# Reading a nanobody interface through its mutations

The starting design is a 124-residue nanobody directed at (4S)-4-hydroxy-5-phosphonooxypentane-2,3-dione isomerase.

Target sequence: MRTGTMRTLHAEFTAKPGCAEEIAERLAEYGRSVRAEPGNVIFAPNRREDDPDRFFVFEAYADEEAFQTHLAAPYGGPFNEALGPLIREPASVLTLLTPVE

Starting nanobody: QVQLVESGGGLVQAGGSLRLSCAASGRTFNINVMGWFRQAPGKEREFVAAIRRSDGKTYYADSVKGRFTISRDNAKNTVYLQMNSLKPEDTAVYYCAALVVERYDGRLILRWYWGQGTQVTVSS

The two are predicted to dock like this:
Amino acid sequence: MRTGTMRTLHAEFTAKPGCAEEIAERLAEYGRSVRAEPGNVIFAPNRREDDPDRFFVFEAYADEEAFQTHLAAPYGGPFNEALGPLIREPASVLTLLTPVE
Amino acid sequence: QVQLVESGGGLVQAGGSLRLSCAASGRTFNINVMGWFRQAPGKEREFVAAIRRSDGKTYYADSVKGRFTISRDNAKNTVYLQMNSLKPEDTAVYYCAALVVERYDGRLILRWYWGQGTQVTVSS
Repeated sequence: MRTGTMRTLHAEFTAKPGCAEEIAERLAEYGRSVRAEPGNVIFAPNRREDDPDRFFVFEAYADEEAFQTHLAAPYGGPFNEALGPLIREPASVLTLLTPVE
Repeated sequence: QVQLVESGGGLVQAGGSLRLSCAASGRTFNINVMGWFRQAPGKEREFVAAIRRSDGKTYYADSVKGRFTISRDNAKNTVYLQMNSLKPEDTAVYYCAALVVERYDGRLILRWYWGQGTQVTVSS
């Protein structure tokens, strides 16, 4: 009898010229911290094959409380501060999803 | 669009106490979390403590649990860090930080804002 709904979302951002490899390294390190959270189910960073400067990150958390705990995590602020100068977008934009299943 | 101003840093002997304050101003309505980070010379910025706006839930780094207490005055958009039993290892620049979460048409925009920092020096 499962009654909970996972919190799912994706993030997208685009590297400034010459910045994609630094972003990939920082994102890999950040991802190791996120995946260690008890409430994280998926943290899957990817780059588009047709435009490797474009990153797409799929994320899933056990529930809304797990997601809020993730937002308060100690490594979030430092990661976002480092990411900002490297990307074309002004800030991280997350798209909330509703699981079909 | 959010400005953070820290105060309360200074020089203190080991075993002593300090209380830091951080006042938020500007578009503060959407602040989700406020907290404190610190950076010692030659080290990366590290998390100290945070408080969630919605319910006041607190979070602490293991290195400060039991010695530091974060609290908030909701009316003043101010957070405090009470630092007791200070050790030389607590010497750092302490930065206030705020996570602002804005909702736009089914999206969340996450913005982190940082203060300019306040020096805490703990002498042996």

All structures and binding effects here are computed predictions, not measurements. Residues are numbered sequentially along each chain, not by an antibody scheme.

Of the nanobody's three binding loops, CDR3 lies along the target's stretch from Ser92 to Leu96, with binder Leu108 and Leu110 making backbone hydrogen bonds to it. CDR1 and CDR2 face a target helix: binder Asn32 hydrogen-bonds to its Gln68, Tyr59 rests on its Ala72, and Arg52 and Lys57 form salt bridges with its Glu65. Binder Trp112 and several framework residues cover the target from Pro74 to Glu81.

## Step 1

Problem: What does Arg53Trp, in CDR2, do to the starting design?

Solution: The modelled interface improves greatly. Neither side chain holds a steady target contact, so the effect is probably indirect. Elsewhere, binder Arg52 gains packing on target Gln68, binder Ile109 reaches target Pro90, and binder Arg107 forms a salt bridge with target Glu12. Binder Leu108 leaves target Phe67, and binder Leu110 loses its backbone bond to target Ser92. Trp53 is carried forward.

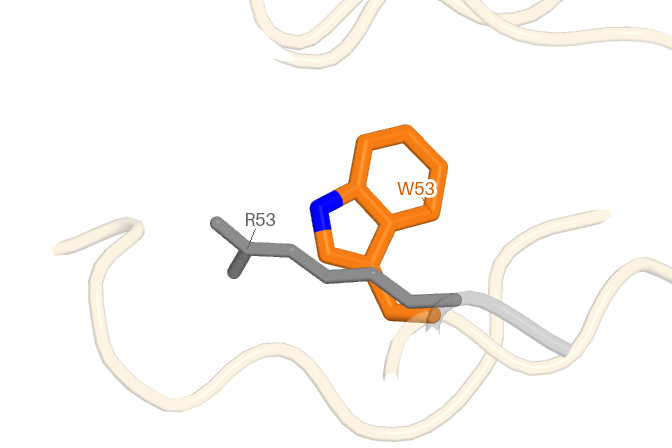
Arg53Trp, with the old side chain gray and the new one orange; target residues, blue in these close-ups, are too distant to appear here. Each close-up shows one of several predicted models, with close polar atoms joined by dashes; only those that persist from model to model count as bonds in the text.

## Step 2

Problem: How does Asn32Arg, in CDR1, compare with the best design so far?

Solution: It is expected to be a much weaker binder. Asparagine's short amide hydrogen-bonds to target Gln68, whereas the long, charged arginine finds no steady partner. That lost contact may contribute in this setting. Asn32 stays.

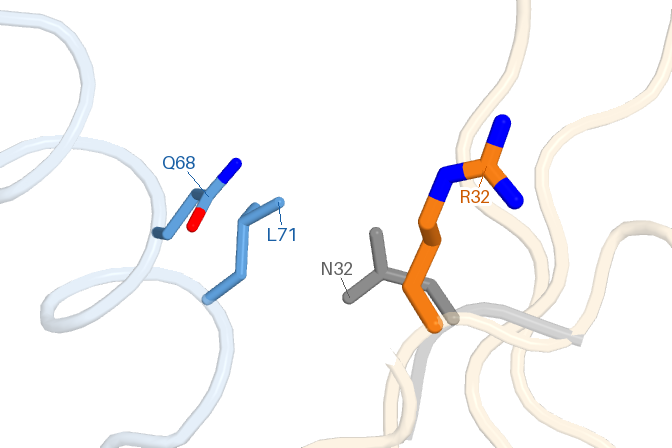
Asn32Arg beside target Gln68 and Leu71.

## Step 3

Problem: What follows when Tyr104Phe removes a hydroxyl group from CDR3?

Solution: The modelled interface deteriorates sharply. Tyrosine lies against Glu89 and Pro90 in a target loop, while phenylalanine keeps no steady contact, and binder Ile109 also loses target Pro90. The more hydrophobic ring may settle differently and disturb CDR3. Tyr104 is retained.

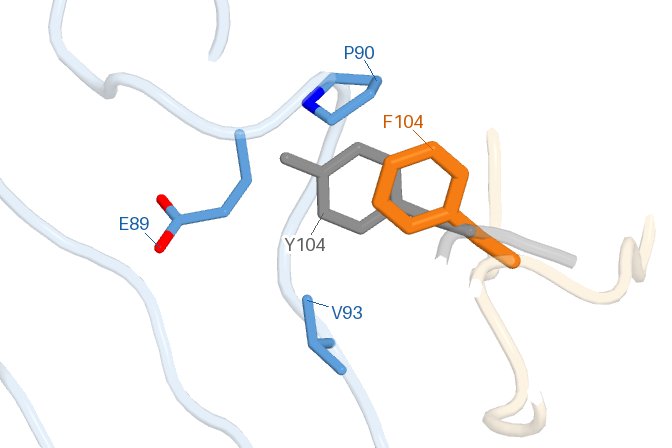
Tyr104Phe with target Glu89, Pro90 and Val93.

## Step 4

Problem: Does Arg107Lys, exchanging positive side chains in CDR3, make a difference?

Solution: The modelled interface is essentially unchanged. Lysine preserves the packing on target Val93 but gives up arginine's salt bridge to target Glu12 and hydrogen bond to target Thr95. Those polar contacts appear dispensable. Arg107 remains.

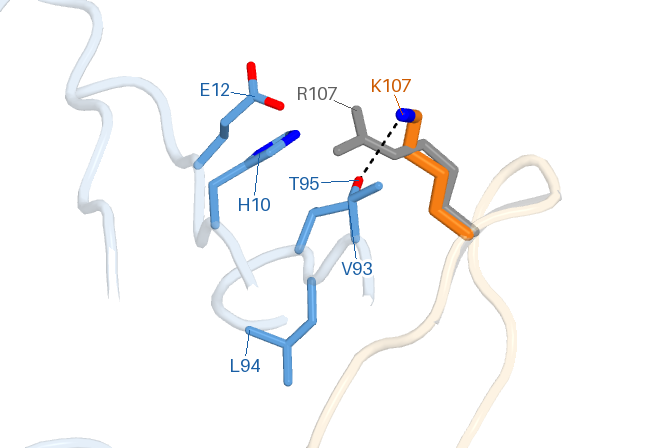
Arg107Lys with target His10, Glu12, Val93, Leu94 and Thr95.

## Step 5

Problem: How does the larger ring of Tyr59Trp fare in CDR2?

Solution: This variant is expected to be a far weaker binder. Both rings sit on target Ala72, so the contacts do not explain the drop. Tryptophan's shape may suit this helix surface less well. Tyr59 stays.

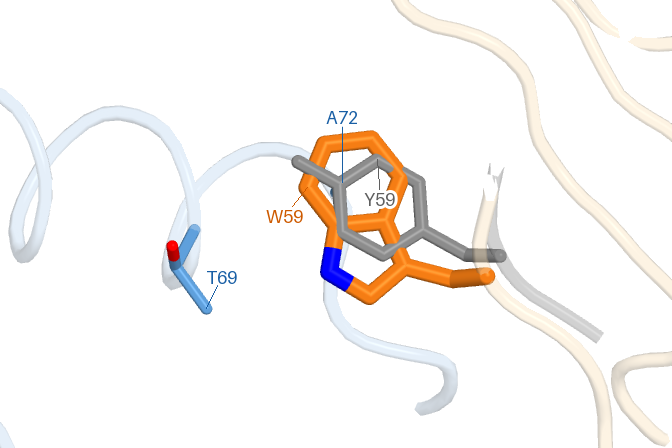
Tyr59Trp near target Thr69 and Ala72.

## Step 6

Problem: What is the effect of Leu110Asn in CDR3?

Solution: The modelled interface deteriorates severely, and the binder can no longer be placed with confidence. Leucine packs against target Leu71 and Leu94, spanning a helix and a strand. A polar amide is probably a poor match for that hydrophobic patch. Leu110 is kept.

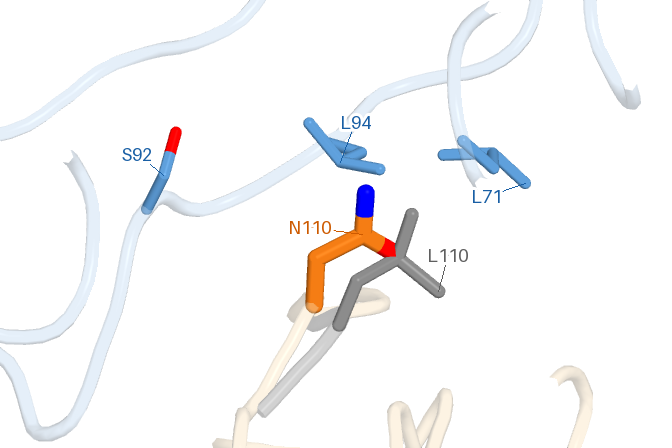
Leu110Asn with target Leu71, Ser92 and Leu94.

## Step 7

Problem: What does the hydrophobic mutation Asn32Ile do in CDR1?

Solution: A weaker binder is expected. Isoleucine cannot make the side-chain hydrogen bond to target Gln68 and only grazes target Leu71, apparently too little to compensate here. Asn32 stays.

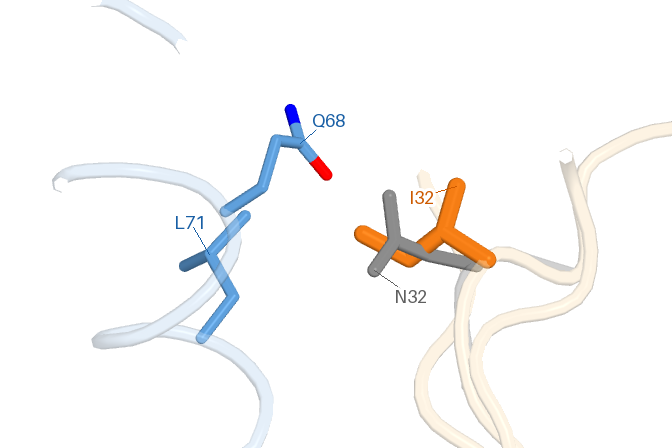
Asn32Ile beside target Gln68 and Leu71.

## Step 8

Problem: What happens when Tyr104Gly removes this CDR3 side chain altogether?

Solution: The modelled interface holds about level. Packing on target Glu89 and Pro90 disappears, as do the three contacts gained in step 1. In exchange, binder Gly106 and Leu110 make backbone hydrogen bonds to target Leu96 and Ser92, respectively, and binder Leu108 regains target Phe67.

Flexible glycine may permit an alternative fit that phenylalanine does not. Tyrosine thus seems inessential, although it stays in the best design so far.

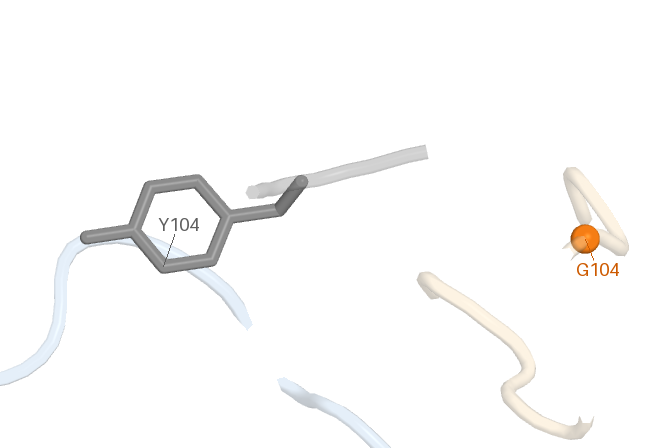
Tyr104Gly, with the old binder laid onto the new pose and no target residue near enough to draw.

## Step 9

Problem: How does Tyr59His in CDR2 combine with Tyr104Gly, Leu108Gly and Arg111Trp in CDR3?

Solution: The combination is expected to be a much weaker binder, and no reliable pose emerges. The replaced residues, in that order, rest on target Ala72, Glu89 and Pro90, Leu96, and Ala91. Two new glycines might loosen CDR3 too much, but no single mutation can be blamed, and Tyr104Gly alone is neutral. None is adopted.

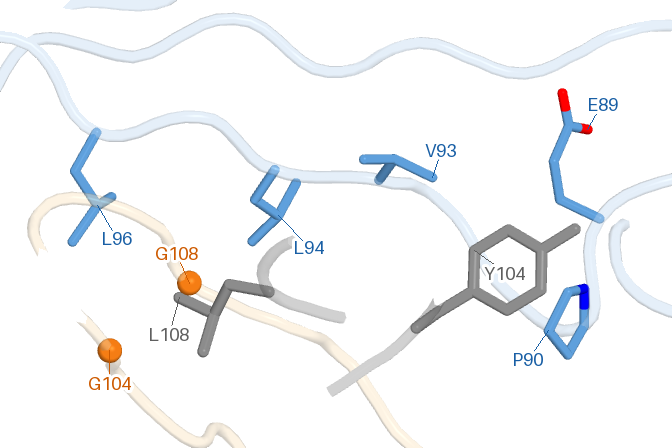
Leu108Gly and Tyr104Gly with target Glu89, Pro90, Val93, Leu94 and Leu96.

## Step 10

Problem: What comes of shortening a CDR2 side chain with Arg52Thr?

Solution: The modelled interface improves. Arginine's salt bridge to target Glu65 is lost, and threonine only brushes target Gln68 and Ala72, but binder Tyr59 now packs on target Thr69. The smaller residue may let CDR2 settle better against the helix. Thr52 joins Trp53 in the best design so far.

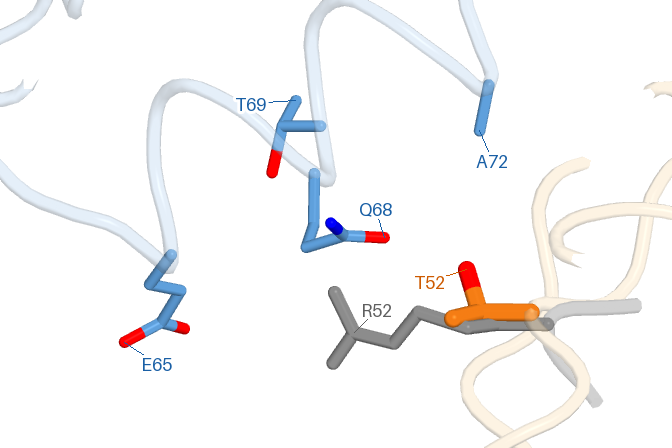
Arg52Thr with target Glu65, Gln68, Thr69 and Ala72.

## Step 11

Problem: How does Trp112Gln, near the end of CDR3, fare?

Solution: A much weaker binder is expected. Tryptophan covers target Gly76, Gly77 and Asn80, where the glycines leave the helix open to a flat ring. Glutamine reaches only the latter two, which may cost packing in this setting. New hydrogen bonds from binder Tyr59 to target Thr69 and binder Leu110 to target Ser92 do not compensate. Trp112 is kept at this step.

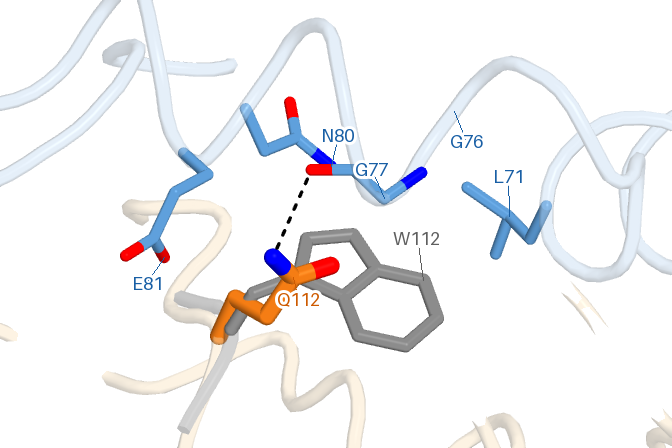
Trp112Gln with target Leu71, Gly76, Gly77, Asn80 and Glu81.

## Step 12

Problem: What does an aromatic ring bring to CDR1 in Asn32Tyr?

Solution: The modelled interface deteriorates markedly. Tyrosine packs on target Leu71 but loses the hydrogen bond to target Gln68. At this stage, a compact amide seems to fit better than a bulky ring. Asn32 stays.

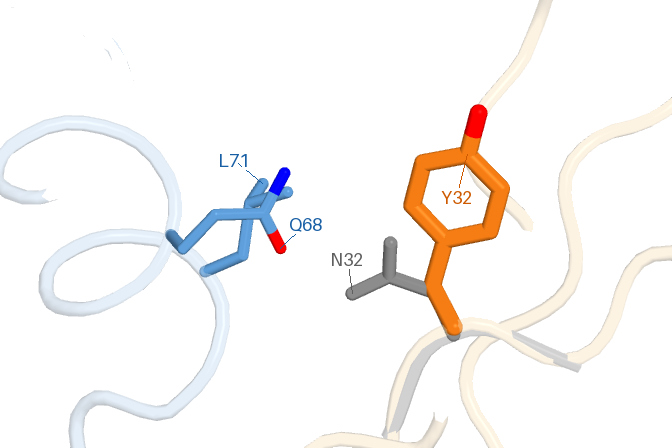
Asn32Tyr beside target Gln68 and Leu71.

## Step 13

Problem: What is the joint effect of Phe29Ser in CDR1 and Val101Ile, Ile109Leu and Trp112Gln in CDR3?

Solution: The result is expected to be a stronger binder. Binder Ile101 reaches hydrophobic target Phe67 and Leu94, where the shorter valine has no steady contact. Binder Leu109 keeps target Pro90, Ala91 and Val93 but drops Ser92, and binder Gln112 hydrogen-bonds to the backbone of target Gly77. Position 29 has no steady contact either way.

Elsewhere, binder Asn32 adds packing on target Leu71, binder Tyr59 hydrogen-bonds to target Thr69, and binder Asp55 comes near the like-charged target Glu65. The gain cannot be assigned to one mutation, but Trp112Gln, harmful alone, is tolerated in this company. All four are carried forward.

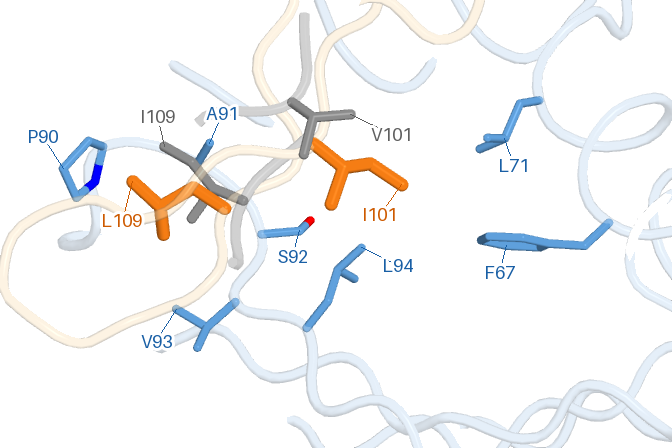
Ile109Leu and Val101Ile with target Phe67, Leu71, Pro90, Ala91, Ser92, Val93 and Leu94.

## Step 14

Problem: How does Thr52Leu in CDR2 fare together with Leu99Val, Arg111Tyr and Gln112Ala in CDR3?

Solution: The modelled interface deteriorates greatly. Binder Val99 scarcely reaches target Leu71, on which leucine packs, and binder Ala112 loses the hydrogen bond to target Gly77. Binder Leu52 still meets target Gln68, while binder Tyr111 adds target Pro90 to Ala91. The two shortened side chains may outweigh this and other added packing, though their effects are not isolated. The set is discarded.

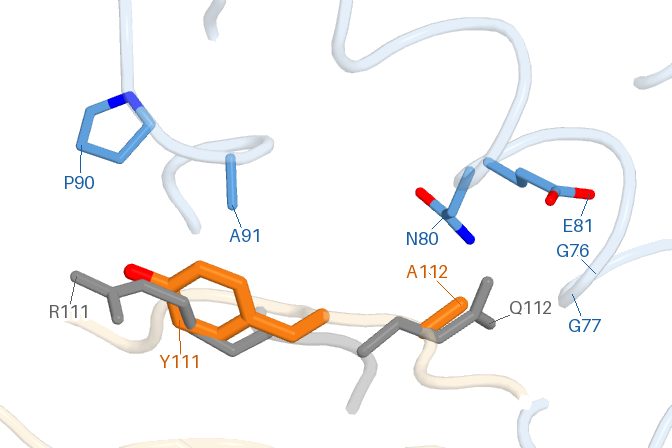
Gln112Ala and Arg111Tyr with target Gly76, Gly77, Asn80, Glu81, Pro90 and Ala91.

## Step 15

Problem: What does Gln112Pro do in CDR3?

Solution: It is expected to give a weaker binder. Proline packs on target Asn80 and Glu81, and binder Leu110 also reaches that asparagine. However, proline cannot donate a hydrogen bond to target Gly77 and restricts the loop's backbone, either of which could explain the decline. Gln112 stays.

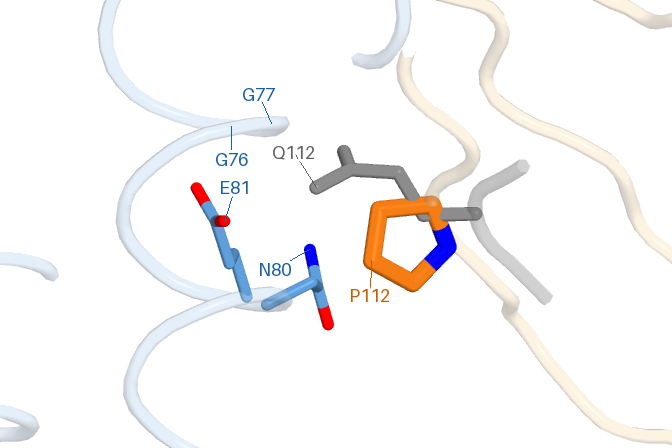
Gln112Pro with target Gly76, Gly77, Asn80 and Glu81.

## Step 16

Problem: How does Asn32Arg in CDR1 fare on the present background?

Solution: The modelled interface is about as good as before. Arginine loses the hydrogen bond to target Gln68 but, unlike in step 2, packs on target Leu71. Binder Asp55 also no longer sits close to target Glu65. These features may offset the lost bond, whose value seems to depend on context. Asn32 is retained.

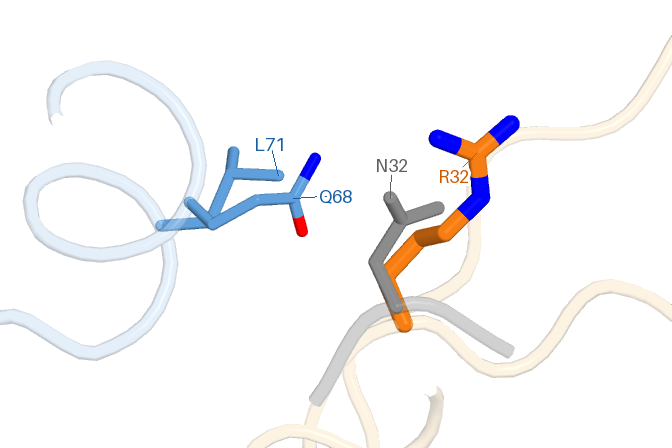
Asn32Arg with target Gln68 and Leu71.

## Step 17

Problem: What follows from placing a charge in CDR2 with Tyr59Arg?

Solution: The modelled interface deteriorates. Tyrosine lies on target Thr69 and Ala72 and hydrogen-bonds to the threonine. Arginine meets target Pro74 instead, and binder Thr52 loses target Gln68. Tyrosine's ring and hydroxyl apparently match this helix better than either arginine or tryptophan, and it stays.

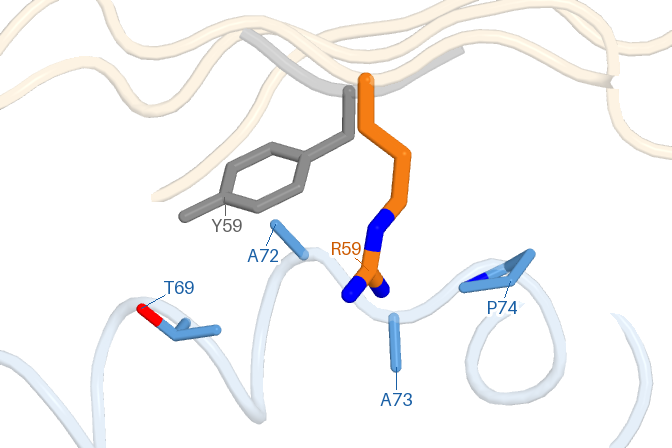
Tyr59Arg with target Thr69, Ala72, Ala73 and Pro74.

## The resulting design and what the target wants

The overall best design comes from step 13 and carries Phe29Ser, Arg52Thr, Arg53Trp, Val101Ile, Ile109Leu and Trp112Gln. Its predicted interface is confident, and it is expected to be a much stronger binder than the starting design.

Final nanobody: QVQLVESGGGLVQAGGSLRLSCAASGRTSNINVMGWFRQAPGKEREFVAAITWSDGKTYYADSVKGRFTISRDNAKNTVYLQMNSLKPEDTAVYYCAALVIERYDGRLLLRQYWGQGTQVTVSS

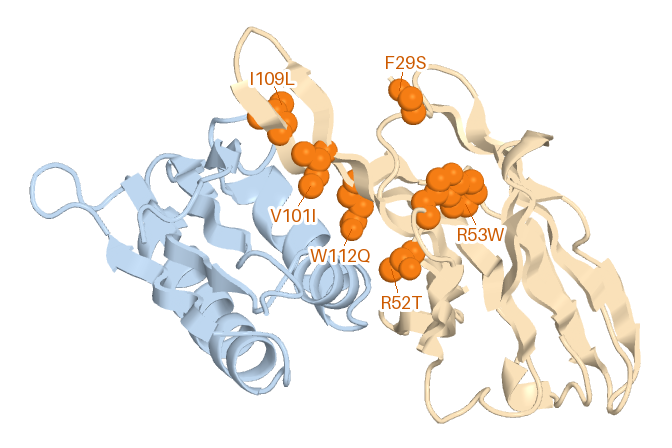
The whole final complex, with the target pale blue, the binder pale orange and side chains that differ from the start as orange spheres.

The predictions favor a CDR3 that pairs its backbone with target Ser92 and Leu94 while covering target Phe67, Leu71, Val93, Leu94 and Leu96 with aliphatic side chains. Binder Leu99, Ile101, Leu108, Leu109 and Leu110 supply these, although only Leu110 is tested alone.

Along the target helix, they favor tyrosine at binder position 59 and asparagine at 32, where arginine is tolerated only in the later background. Threonine is preferred to arginine at 52, and tryptophan to arginine at 53 despite making no steady contact. Target Gly77 accepts either tryptophan packing or, alongside the other step 13 mutations, a glutamine hydrogen bond from binder position 112.

The binder mutations to avoid are asparagine at 110, tryptophan or arginine at 59, isoleucine or tyrosine at 32, phenylalanine at 104 and proline at 112. The salt bridges from binder positions 52 and 107 appear expendable, so the predictions favor a close fit to the helices and strand over keeping every charge pair.